The surface covered by the binder combined a helix carrying basic side chains and a tryptophan with neighbouring strands and loops rich in acidic and aromatic residues. It belonged to a HEAT repeat domain-containing protein from Actinomycetes, of which the sequence used here may be a single domain. The binder was a nanobody of 124 residues.

Target sequence: MISSSRFVLKQDYSVRAVKRLAWDLDWDVVDFRREEAGAFVDIWITYDKRAEIHHVDDEPIGMRYLTVRGEGRDEVTQQIQEKCDLWSHEEARRGLKEAADRSQKLVALYAAALTAPGTQDDDFVGELRMAAMDEDPRVRQAVIIATGYLPWPGLTDLVGKS

Starting nanobody: QVQLQESGGGLVQAGGSLRLSCAASGRTSDIKSTGWFRQAPGKEREFVAAVTSRRGRTYYADSVKGRFTISRDNAKNTVFLQMNSLKPEDTAVYYCAGIDVYVSSGYADEYDYWGKGTQVTVSS

In silico complex, binder last:
């Protein structure tokens, strides 16, 4: 499964915490704040050069996440999972159900989309369809944006409704 | 807990060289990266160069690449900036700065510790 390699950072896990992690794990900088498709990306590489770590600041949705590439990625994945404060998909979906305000709802929605499995989950599709009918137009728009992270056939009719 | 002290500034003719030193004292193990910044009158502080303590990786502003060299002596907790082929545009107060995490950029607001600065004046 290639599309589920995002490690979505909790909001209070700061940019400085990522830089401290990079120091602790002996990563080097490849590039800093590279602009890609509306996001800013810090690119790190392991000392043995077998893995690249991309820290993506996805400013349009207000989320930050790590992606890992290369033949050394399994070890780095384990280190990220052990040391970082990450959203799980299940936690994000619970947060979407339980959100008390717009801000919490949008964060949970995007976290759920970014952490979603590569194989379609029909229950989550149903949850997205409910959010697409939310009384708040910001939530409805966020559902459309969130589908851009989900290559699931059950979502194609949501993209067309705007 | 950390003090940084610059030395080596002065007056030099264009084309000349100067070597700046930044000595660290106190909890020096808290400094993971050391950089040099400069500020000319009426201008914002700008990045010059930085070096990491673990691997000695170096970073340079484009305006100084090939002319300036940053280096460090871990045994003495000292970072140097060798400035060659100096131009009048290099005239500024030069500040040493330190940070307790991995530095990946030249933004001054990432640095926690600052020296008092040393004046470099390059005459034409």
């Amino acid at each position: 499964m290639i599309s589920s390699s995002r490690f979505v950072l909790k909001q209070d896990y700061s940019v400085r915490a990522v830089k401290r992690l990079a120091w602790d794990l002996d990563w080097d900088v490849v590039d800093f704040r590279r602009e890609e498709a509306g996001a800013f990306v810090d690119i790190w590489i392991t000392y043995d050069k077998r893995a690249e770590i991309h820290h993506v600041d996805d400013e349009p949705i207000g989320m930050r996440y790590l992606t890992v590439r290369g033949e050394g990625r399994d070890e780095v994945t384990q280190q990220i999972q052990e040391k970082c404060d990450l959203w799980s998909h299940e936690e994000a979906r619970r947060g979407l159900k339980e959100a008390a305000d717009r801000s919490q709802k949008l964060v949970a929605l995007y976290a759920a989309a970014l952490t979603a499995p590569g194989t379609q989950d029909d229950d989550f599709v149903g949850e997205l369809r409910m959010a697409a009918m939310d009384e708040d137009p910001r939530v409805r728009q966020a559902v459309i944006i969130a589908t851009g992270y989900l290559p699931w056939p059950g979502l194609t009719d949501l993209v067309g409704k705007s | 807990q950390v003090q940084l002290q610059e030395s080596g500034g002065g007056l030099v003719q264009a084309g000349g060289s100067l070597r700046l030193s930044c000595a660290a004292s106190g909890r020096t193990s808290d400094i993971k990266s050391t950089g040099w910044f400069r500020q000319a009158p009426g201008k914002e502080r700008e990045f010059v160069a930085a070096v990491t303590s673990r691997r000695g990786r170096t970073y340079y502003a484009d305006s100084v690449k090939g002319r300036f060299t940053i280096s460090r002596d871990n045994a003495k907790n000292t970072v140097f900036l060798q400035m060659n082929s100096l131009k009048p545009e290099d005239t500024a107060v030069y500040y040493c700065a330190g940070i307790d995490v991995y530095v990946s950029s030249g933004y001054a607001d990432e640095y926690d510790y600052w020296g008092k600065g040393t004046q470099v004046t390059v005459s034409s």

All structures and binding effects described here were predicted by computation, and none was measured in an experiment. Residues are numbered sequentially along each chain, without an antibody numbering scheme.

In the starting model, the nanobody's three binding loops, CDR1, CDR2 and CDR3, met around the target's Trp23. Arginines in CDR2 faced target Asp26 and Asp28, while acidic residues in CDR3 paired with target Arg16 and Lys19. Each variant was built on the best design so far, called the reference, and compared with it.

The first variant combined R57I in CDR2 with Y102D in CDR3. The binder's Arg57 had rested against target Asp28, and its Tyr102 against target Trp23, Trp27 and Trp44. Predicted affinity fell, and the starting design remained the reference. The variant could not be placed reliably on the target. A carboxylate among tryptophans was probably unfavorable, as was losing a positive charge beside an aspartate, but the two effects could not be separated.

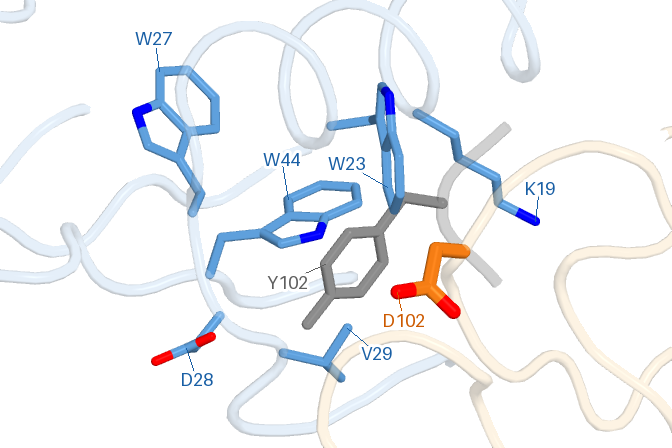
Y102D is shown with the old side chain in gray, the new one in orange and target residues, including Trp23, Trp27 and Trp44, in blue. Only one of the repeated predictions is pictured each time, with dashes for its possible hydrogen bonds; a bond that most other predictions lack is treated as absent in the text.

S104V replaced a CDR3 serine that lay against the target's Phe32. This variant was inferior by the score and was dropped. Its binding geometry was uncertain, but since valine has no hydroxyl, the position may have needed a polar group.

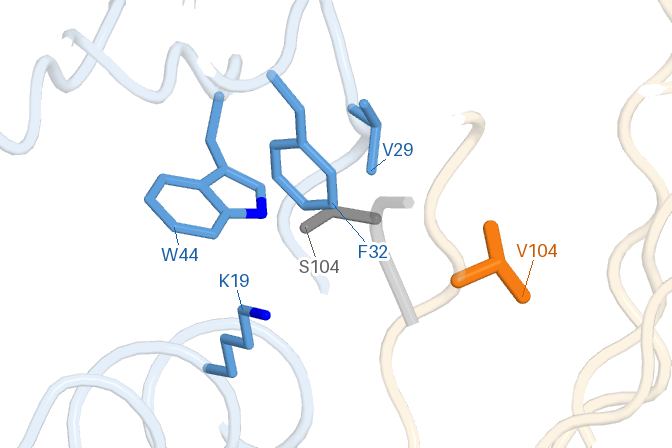
S104V is shown beside target Lys19, Val29, Phe32 and Trp44.

T52I and I99V came together. The binder's Thr52, in CDR2, had no consistent contact with the target, and its Ile99, in CDR3, only grazed target Arg16. Predicted affinity rose sharply, and the variant became the reference. The new Ile52 brushed target Trp23, while Val99 kept the same faint contact as its predecessor. Elsewhere, the binder's framework residue Phe47 settled against target Phe32, and binder Ser104 left that ring to hydrogen-bond with target Asp42. The benefit may therefore have been indirect, arising from how the loops sat, and neither change could be credited alone.

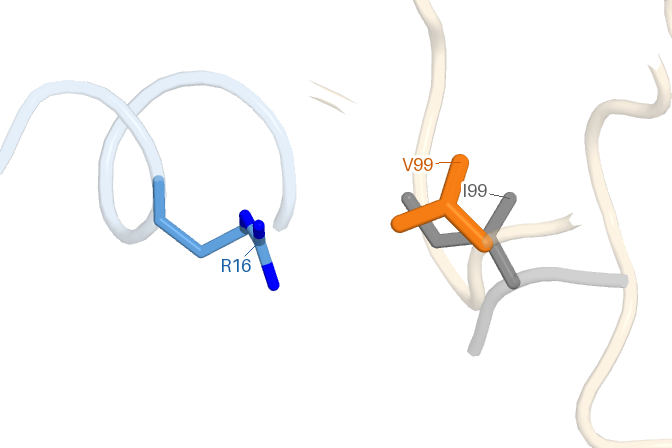
I99V is shown with the target's Arg16.

S104F altered a serine that now hydrogen-bonded to target Lys19 and Asp42 and paired its backbone with that of target Arg33. The variant was far inferior by the score and was discarded. Phenylalanine packed against target Lys19, Val29, Phe32 and Trp44, but the hydrogen bonds disappeared, and the binder's Phe47 and Tyr59 lost contact with target Phe32. The new packing apparently could not repay what the bulky ring displaced.

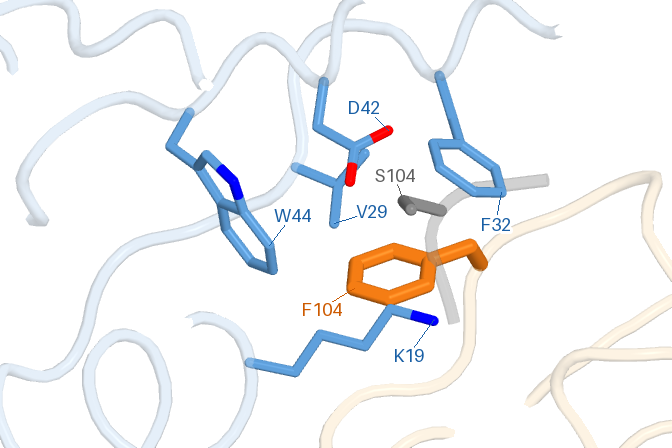
S104F is shown among target Lys19, Val29, Phe32, Asp42 and Trp44.

S104T changed the same serine, with its bonds to target Lys19, Arg33 and Asp42. Predicted affinity rose, and the change was carried forward. Threonine hydrogen-bonded to target Arg33 and Asp42, kept the backbone pairing and packed against target Lys19, Val29 and Trp44, although binder Lys65 now lay near the similarly charged target Arg34. The likely advantage was a methyl group added without giving up the hydroxyl. Valine, similar in shape but lacking that hydroxyl, had lowered predicted affinity, albeit in an earlier reference.

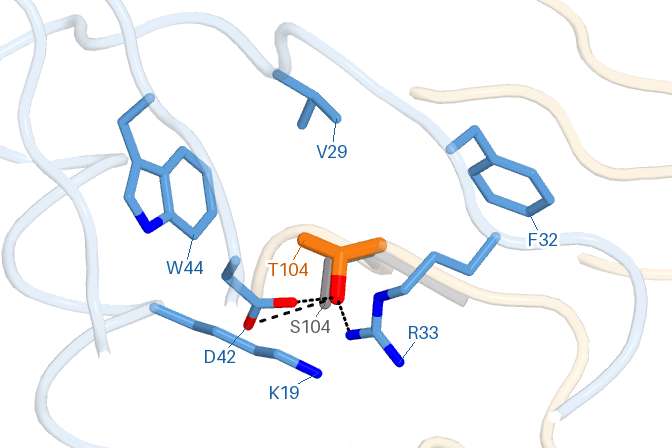
S104T is shown with target residues including Lys19, Val29, Arg33, Asp42 and Trp44.

K32T in CDR1 was paired with R54S in CDR2. Both original side chains lay against target Trp23, and binder Arg54 also hydrogen-bonded to that residue's backbone and formed a salt bridge with target Asp26. Predicted affinity fell steeply, so neither change was kept. No dependable model of the complex emerged. The shorter, uncharged side chains probably could not cover the tryptophan or replace the salt bridge.

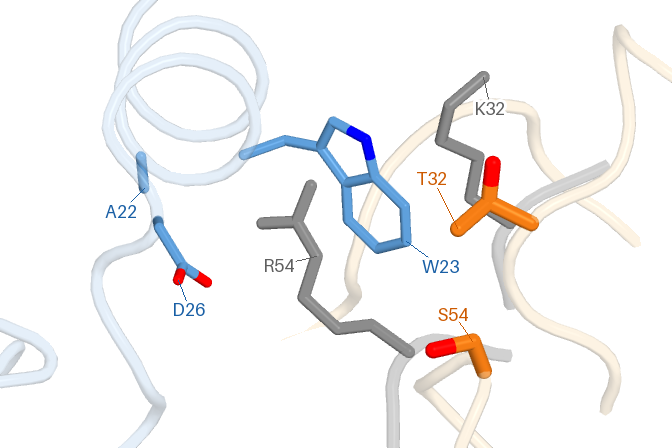
R54S and K32T are shown near target Ala22, Trp23 and Asp26, with the variant laid onto the earlier design's pose.

V103Y replaced a CDR3 valine that made only glancing contact with target Val29 and Phe32. By the score it was far inferior, and valine stayed. The variant's position on the target was unresolved. A large ring may have crowded the site or distorted the loop, since a light contact does not always mean there is room to spare.

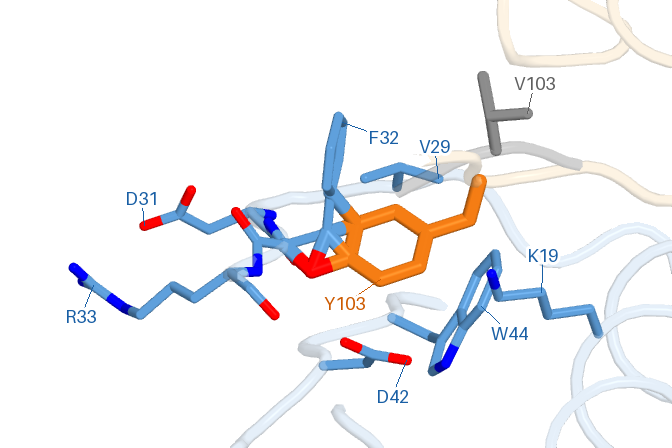
V103Y is shown with target residues including Val29, Asp31, Phe32 and Arg33.

Y102L exchanged a tyrosine that touched target Ala22, Trp23, Trp27, Val29 and Trp44 and hydrogen-bonded to the backbone of Trp27. Predicted affinity was essentially unchanged, and the reference was retained. Leucine contacted only target Trp23 and Trp44. That it managed as well suggested that hydrophobic contact with these tryptophans mattered more than the tyrosine's ring or hydroxyl.

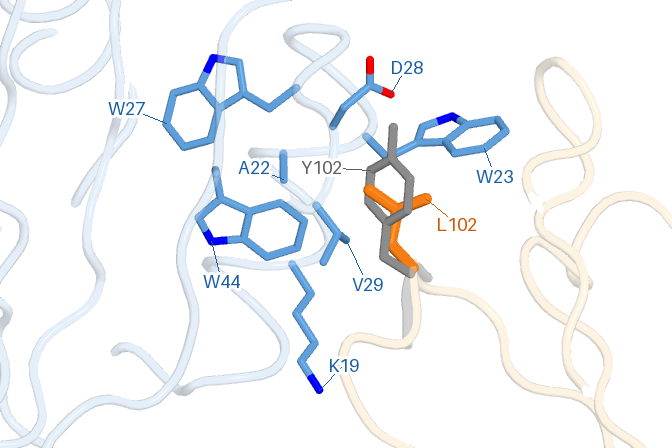
Y102L is shown among target residues including Ala22, Trp23, Trp27 and Trp44.

Another variant joined R55M to G106K. The binder's Arg55, in CDR2, formed a salt bridge with target Asp26 and leaned on target Tyr47, while its Gly106, in CDR3, made a backbone hydrogen bond with target Arg33. A large fall in predicted affinity ruled the pair out. No trustworthy pose was obtained. Methionine could not supply the charge, and lysine may have hindered the close approach of the backbones, so either change could have been responsible.

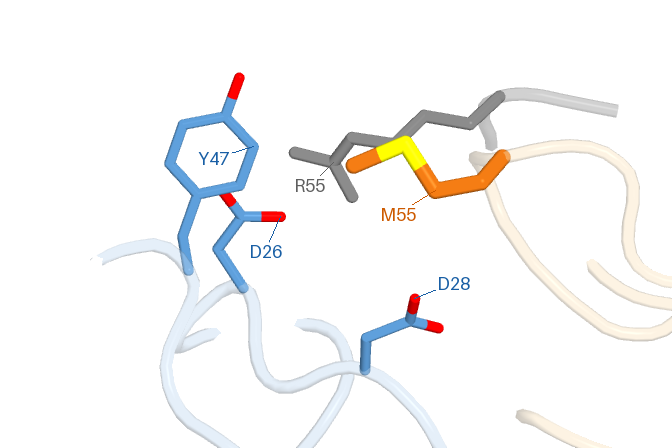
R55M is shown beside target Asp26, Asp28 and Tyr47.

R54Q changed only the CDR2 arginine that linked target Trp23 and Asp26. The variant proved far inferior by the score and was set aside. Glutamine still lay against the tryptophan and hydrogen-bonded to the aspartate, but the salt bridge and the bond to the tryptophan's backbone were gone. Among other adjustments, binder Ser105 lost contact with target Arg33, and binder Arg57 gained a bond to the backbone of target Val29. A neutral amide seemed a poor substitute for arginine's charge and reach.

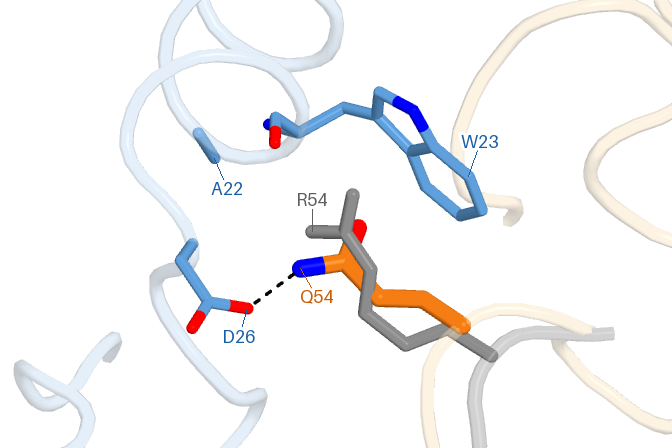
R54Q is shown with target Ala22, Trp23 and Asp26.

R54F put an aromatic ring in place of the same arginine, next to target Trp23 and Asp26. Predicted affinity fell markedly, and arginine was retained. The complex could not be modelled with confidence. Phenylalanine can in principle stack on tryptophan, but its ring offers neither a charge nor a hydrogen-bond donor, which probably accounted for the loss.

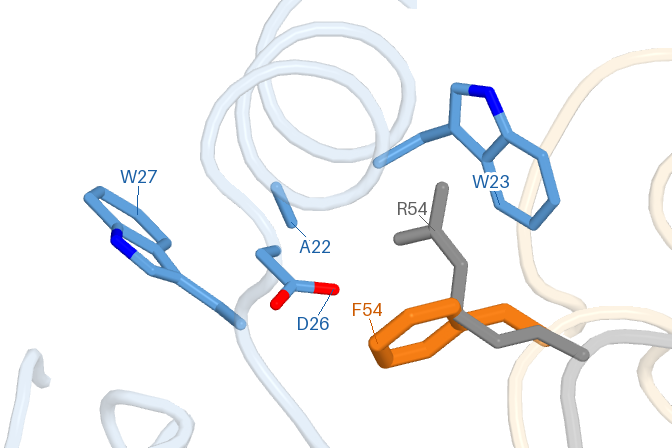
R54F is shown near target Ala22, Trp23, Asp26 and Trp27.

R54F was then combined with D100G in CDR3. Binder Arg54 engaged target Trp23 and Asp26 as before, whereas binder Asp100, initially salt-bridged to target Arg16 and Arg20, now only skimmed Arg16. This combination was far inferior to the reference by the score and was not adopted. It yielded no reliable pose. Because R54F alone had caused a large predicted loss, little could be learned about the glycine.

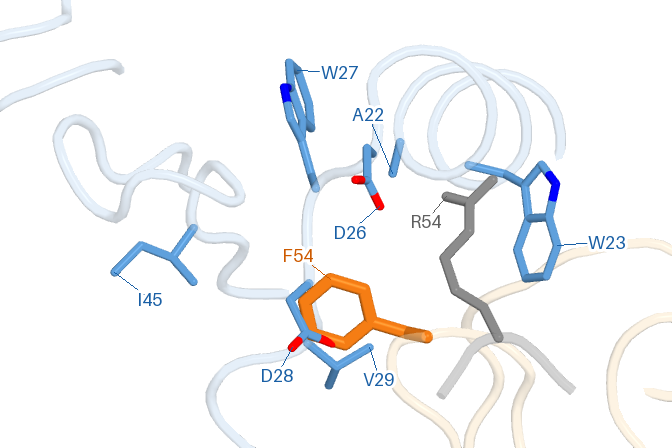
R54F is shown with target residues including Trp23, Asp26 and Asp28, with the variant laid onto the earlier design's pose.

Y102W and D112H changed two CDR3 residues, the tyrosine nestled among the target's tryptophans and an aspartate salt-bridged to target Arg16. Predicted affinity fell a long way, leaving the reference as it was. The binding mode could not be established. Tryptophan may have been too large for the site, and histidine removed a negative charge facing the basic helix, but their shares of the loss were unknown.

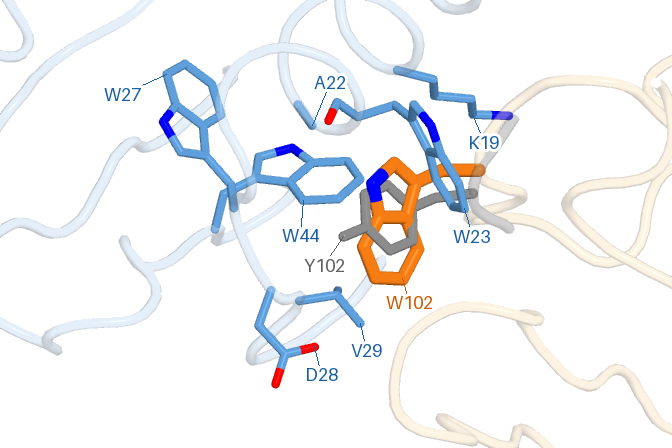
Y102W is shown among target residues including Trp23, Trp27, Val29 and Trp44.

R54G removed the side chain that held target Trp23 and Asp26. The score rated this variant far inferior, and it was rejected. Glycine made no lasting contact with the target. In addition, binder Arg55 came away from target Tyr47, and binder Tyr102 lost its bond to the backbone of target Trp27. Beyond making its own contacts, the arginine thus appeared to help position other interface residues.

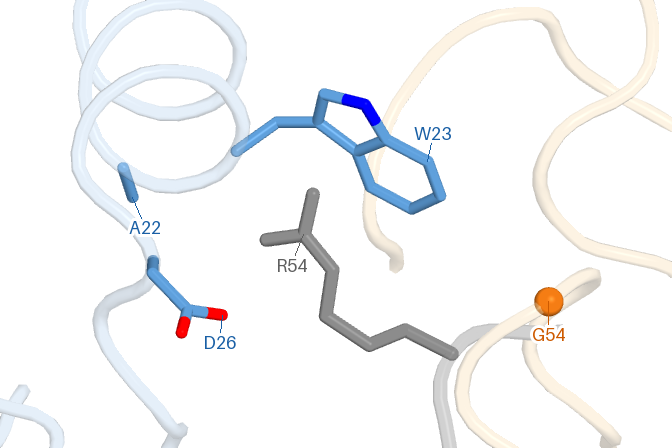
R54G is shown beside target Ala22, Trp23 and Asp26.

Y102I replaced the tyrosine that sat against target Ala22, Val29 and the tryptophans and bonded to the backbone of target Trp27. The variant was superior by the score and became the reference. Isoleucine packed against target Ala22, Trp23 and Trp44, with no such hydrogen bond. Unlike leucine, it branches next to the backbone and retained the alanine contact, so a closer fit of shape was a plausible explanation.

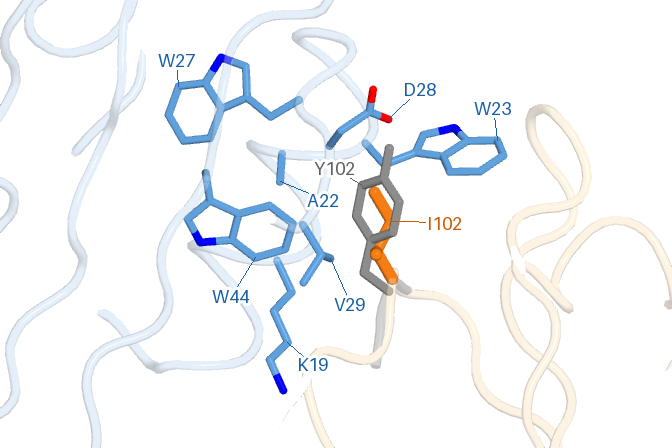
Y102I is shown with target residues including Ala22, Trp23, Trp27 and Trp44.

V103I added a carbon to the CDR3 valine that lightly touched target Val29 and Phe32. Predicted affinity held about level, and the change was not carried forward. Isoleucine made fuller contact with target Phe32, to no evident benefit. The position seemed to tolerate a small increase in size, though not one as large as tyrosine.

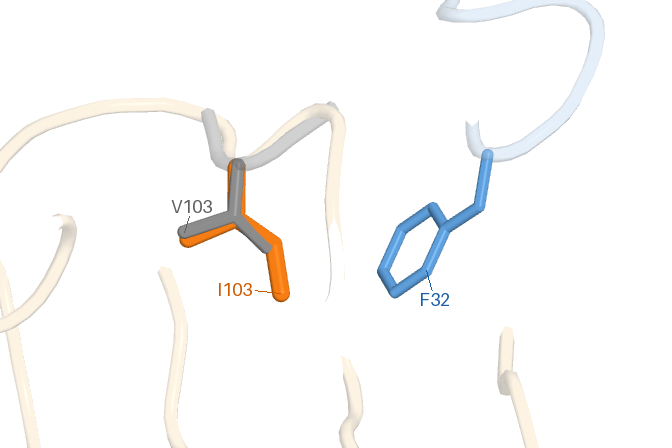
V103I is shown next to the target's Phe32.

Y107T replaced a CDR3 tyrosine that rested on target Glu36. Predicted affinity fell, so tyrosine stayed. Threonine had no stable contact with the target, and the binder's framework residues Phe47 and Tyr60 lost their respective contacts with target Phe32 and Arg34. New contacts from binder Arg57 to target Val29 and from binder Thr104 to target Phe32 apparently did not compensate. The ring may have helped seat this edge of the interface.

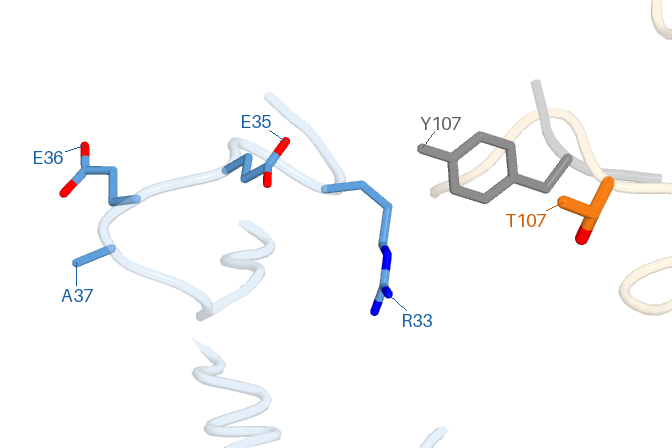
Y107T is shown near target Arg33, Glu35, Glu36 and Ala37.

S53W in CDR2 was combined with V103S. The binder's Ser53 had marginal contact with target Trp23, as did its Val103 with target Val29 and Phe32. The variant was far inferior by the score and was not kept. Neither new residue engaged the target consistently, and the nanobody shifted. Its Phe47 and Tyr59 left target Phe32 and its Tyr60 lost the bond to target Arg34, although its Arg57 and Tyr107 found new contacts. Added bulk in CDR2, lost hydrophobicity in CDR3 or both may have caused the movement.

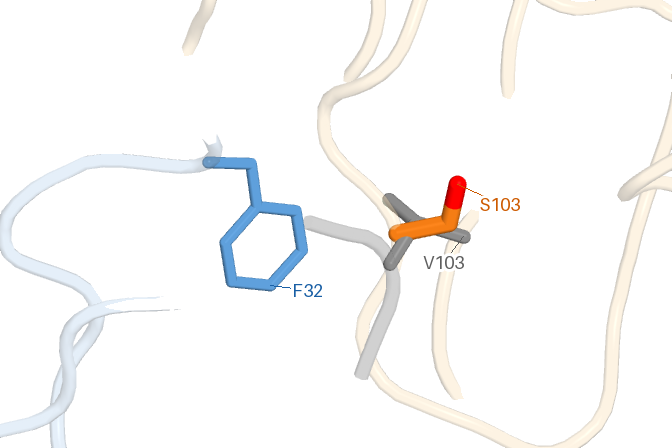
V103S is shown with the target's Phe32.

The best design overall carried T52I, I99V, Y102I and S104T. Its predicted affinity was far above that of the starting nanobody, and its interface was modelled with confidence.

Final nanobody: QVQLQESGGGLVQAGGSLRLSCAASGRTSDIKSTGWFRQAPGKEREFVAAVISRRGRTYYADSVKGRFTISRDNAKNTVFLQMNSLKPEDTAVYYCAGVDVIVTSGYADEYDYWGKGTQVTVSS

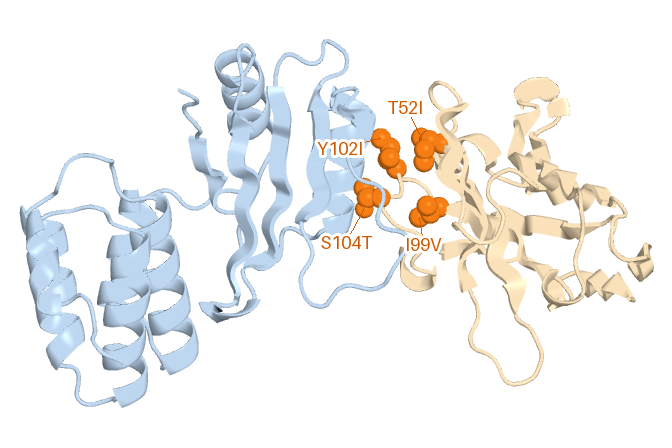
The whole final complex is shown with the target in pale blue, the binder in pale orange and the side chains that differ from the start as orange spheres.

Against this target, the predictions most clearly favored arginine at binder position 54, where it covered target Trp23, bonded to its backbone and paired with target Asp26. At binder position 102 they favored a compact, branched hydrophobic side chain against the target's tryptophans, with isoleucine the best of those tried. At 104 they preferred threonine, which combined close packing with a hydroxyl near target Asp42. Valine or isoleucine suited position 103 and tyrosine suited 107, while the binder's Ile52 and Val99 were supported only as a pair.

The favored design also matched charges, with binder Arg55 and Arg57 facing the target's aspartates and binder Glu110 and Asp112 facing its basic helix, although no single change tested these pairings. The predictions argued against neutral replacements at binder position 54, large rings at 103 or 104, loss of the hydroxyl at 104, and changes that drew the nanobody's framework away from the target loop around Phe32 and Arg34.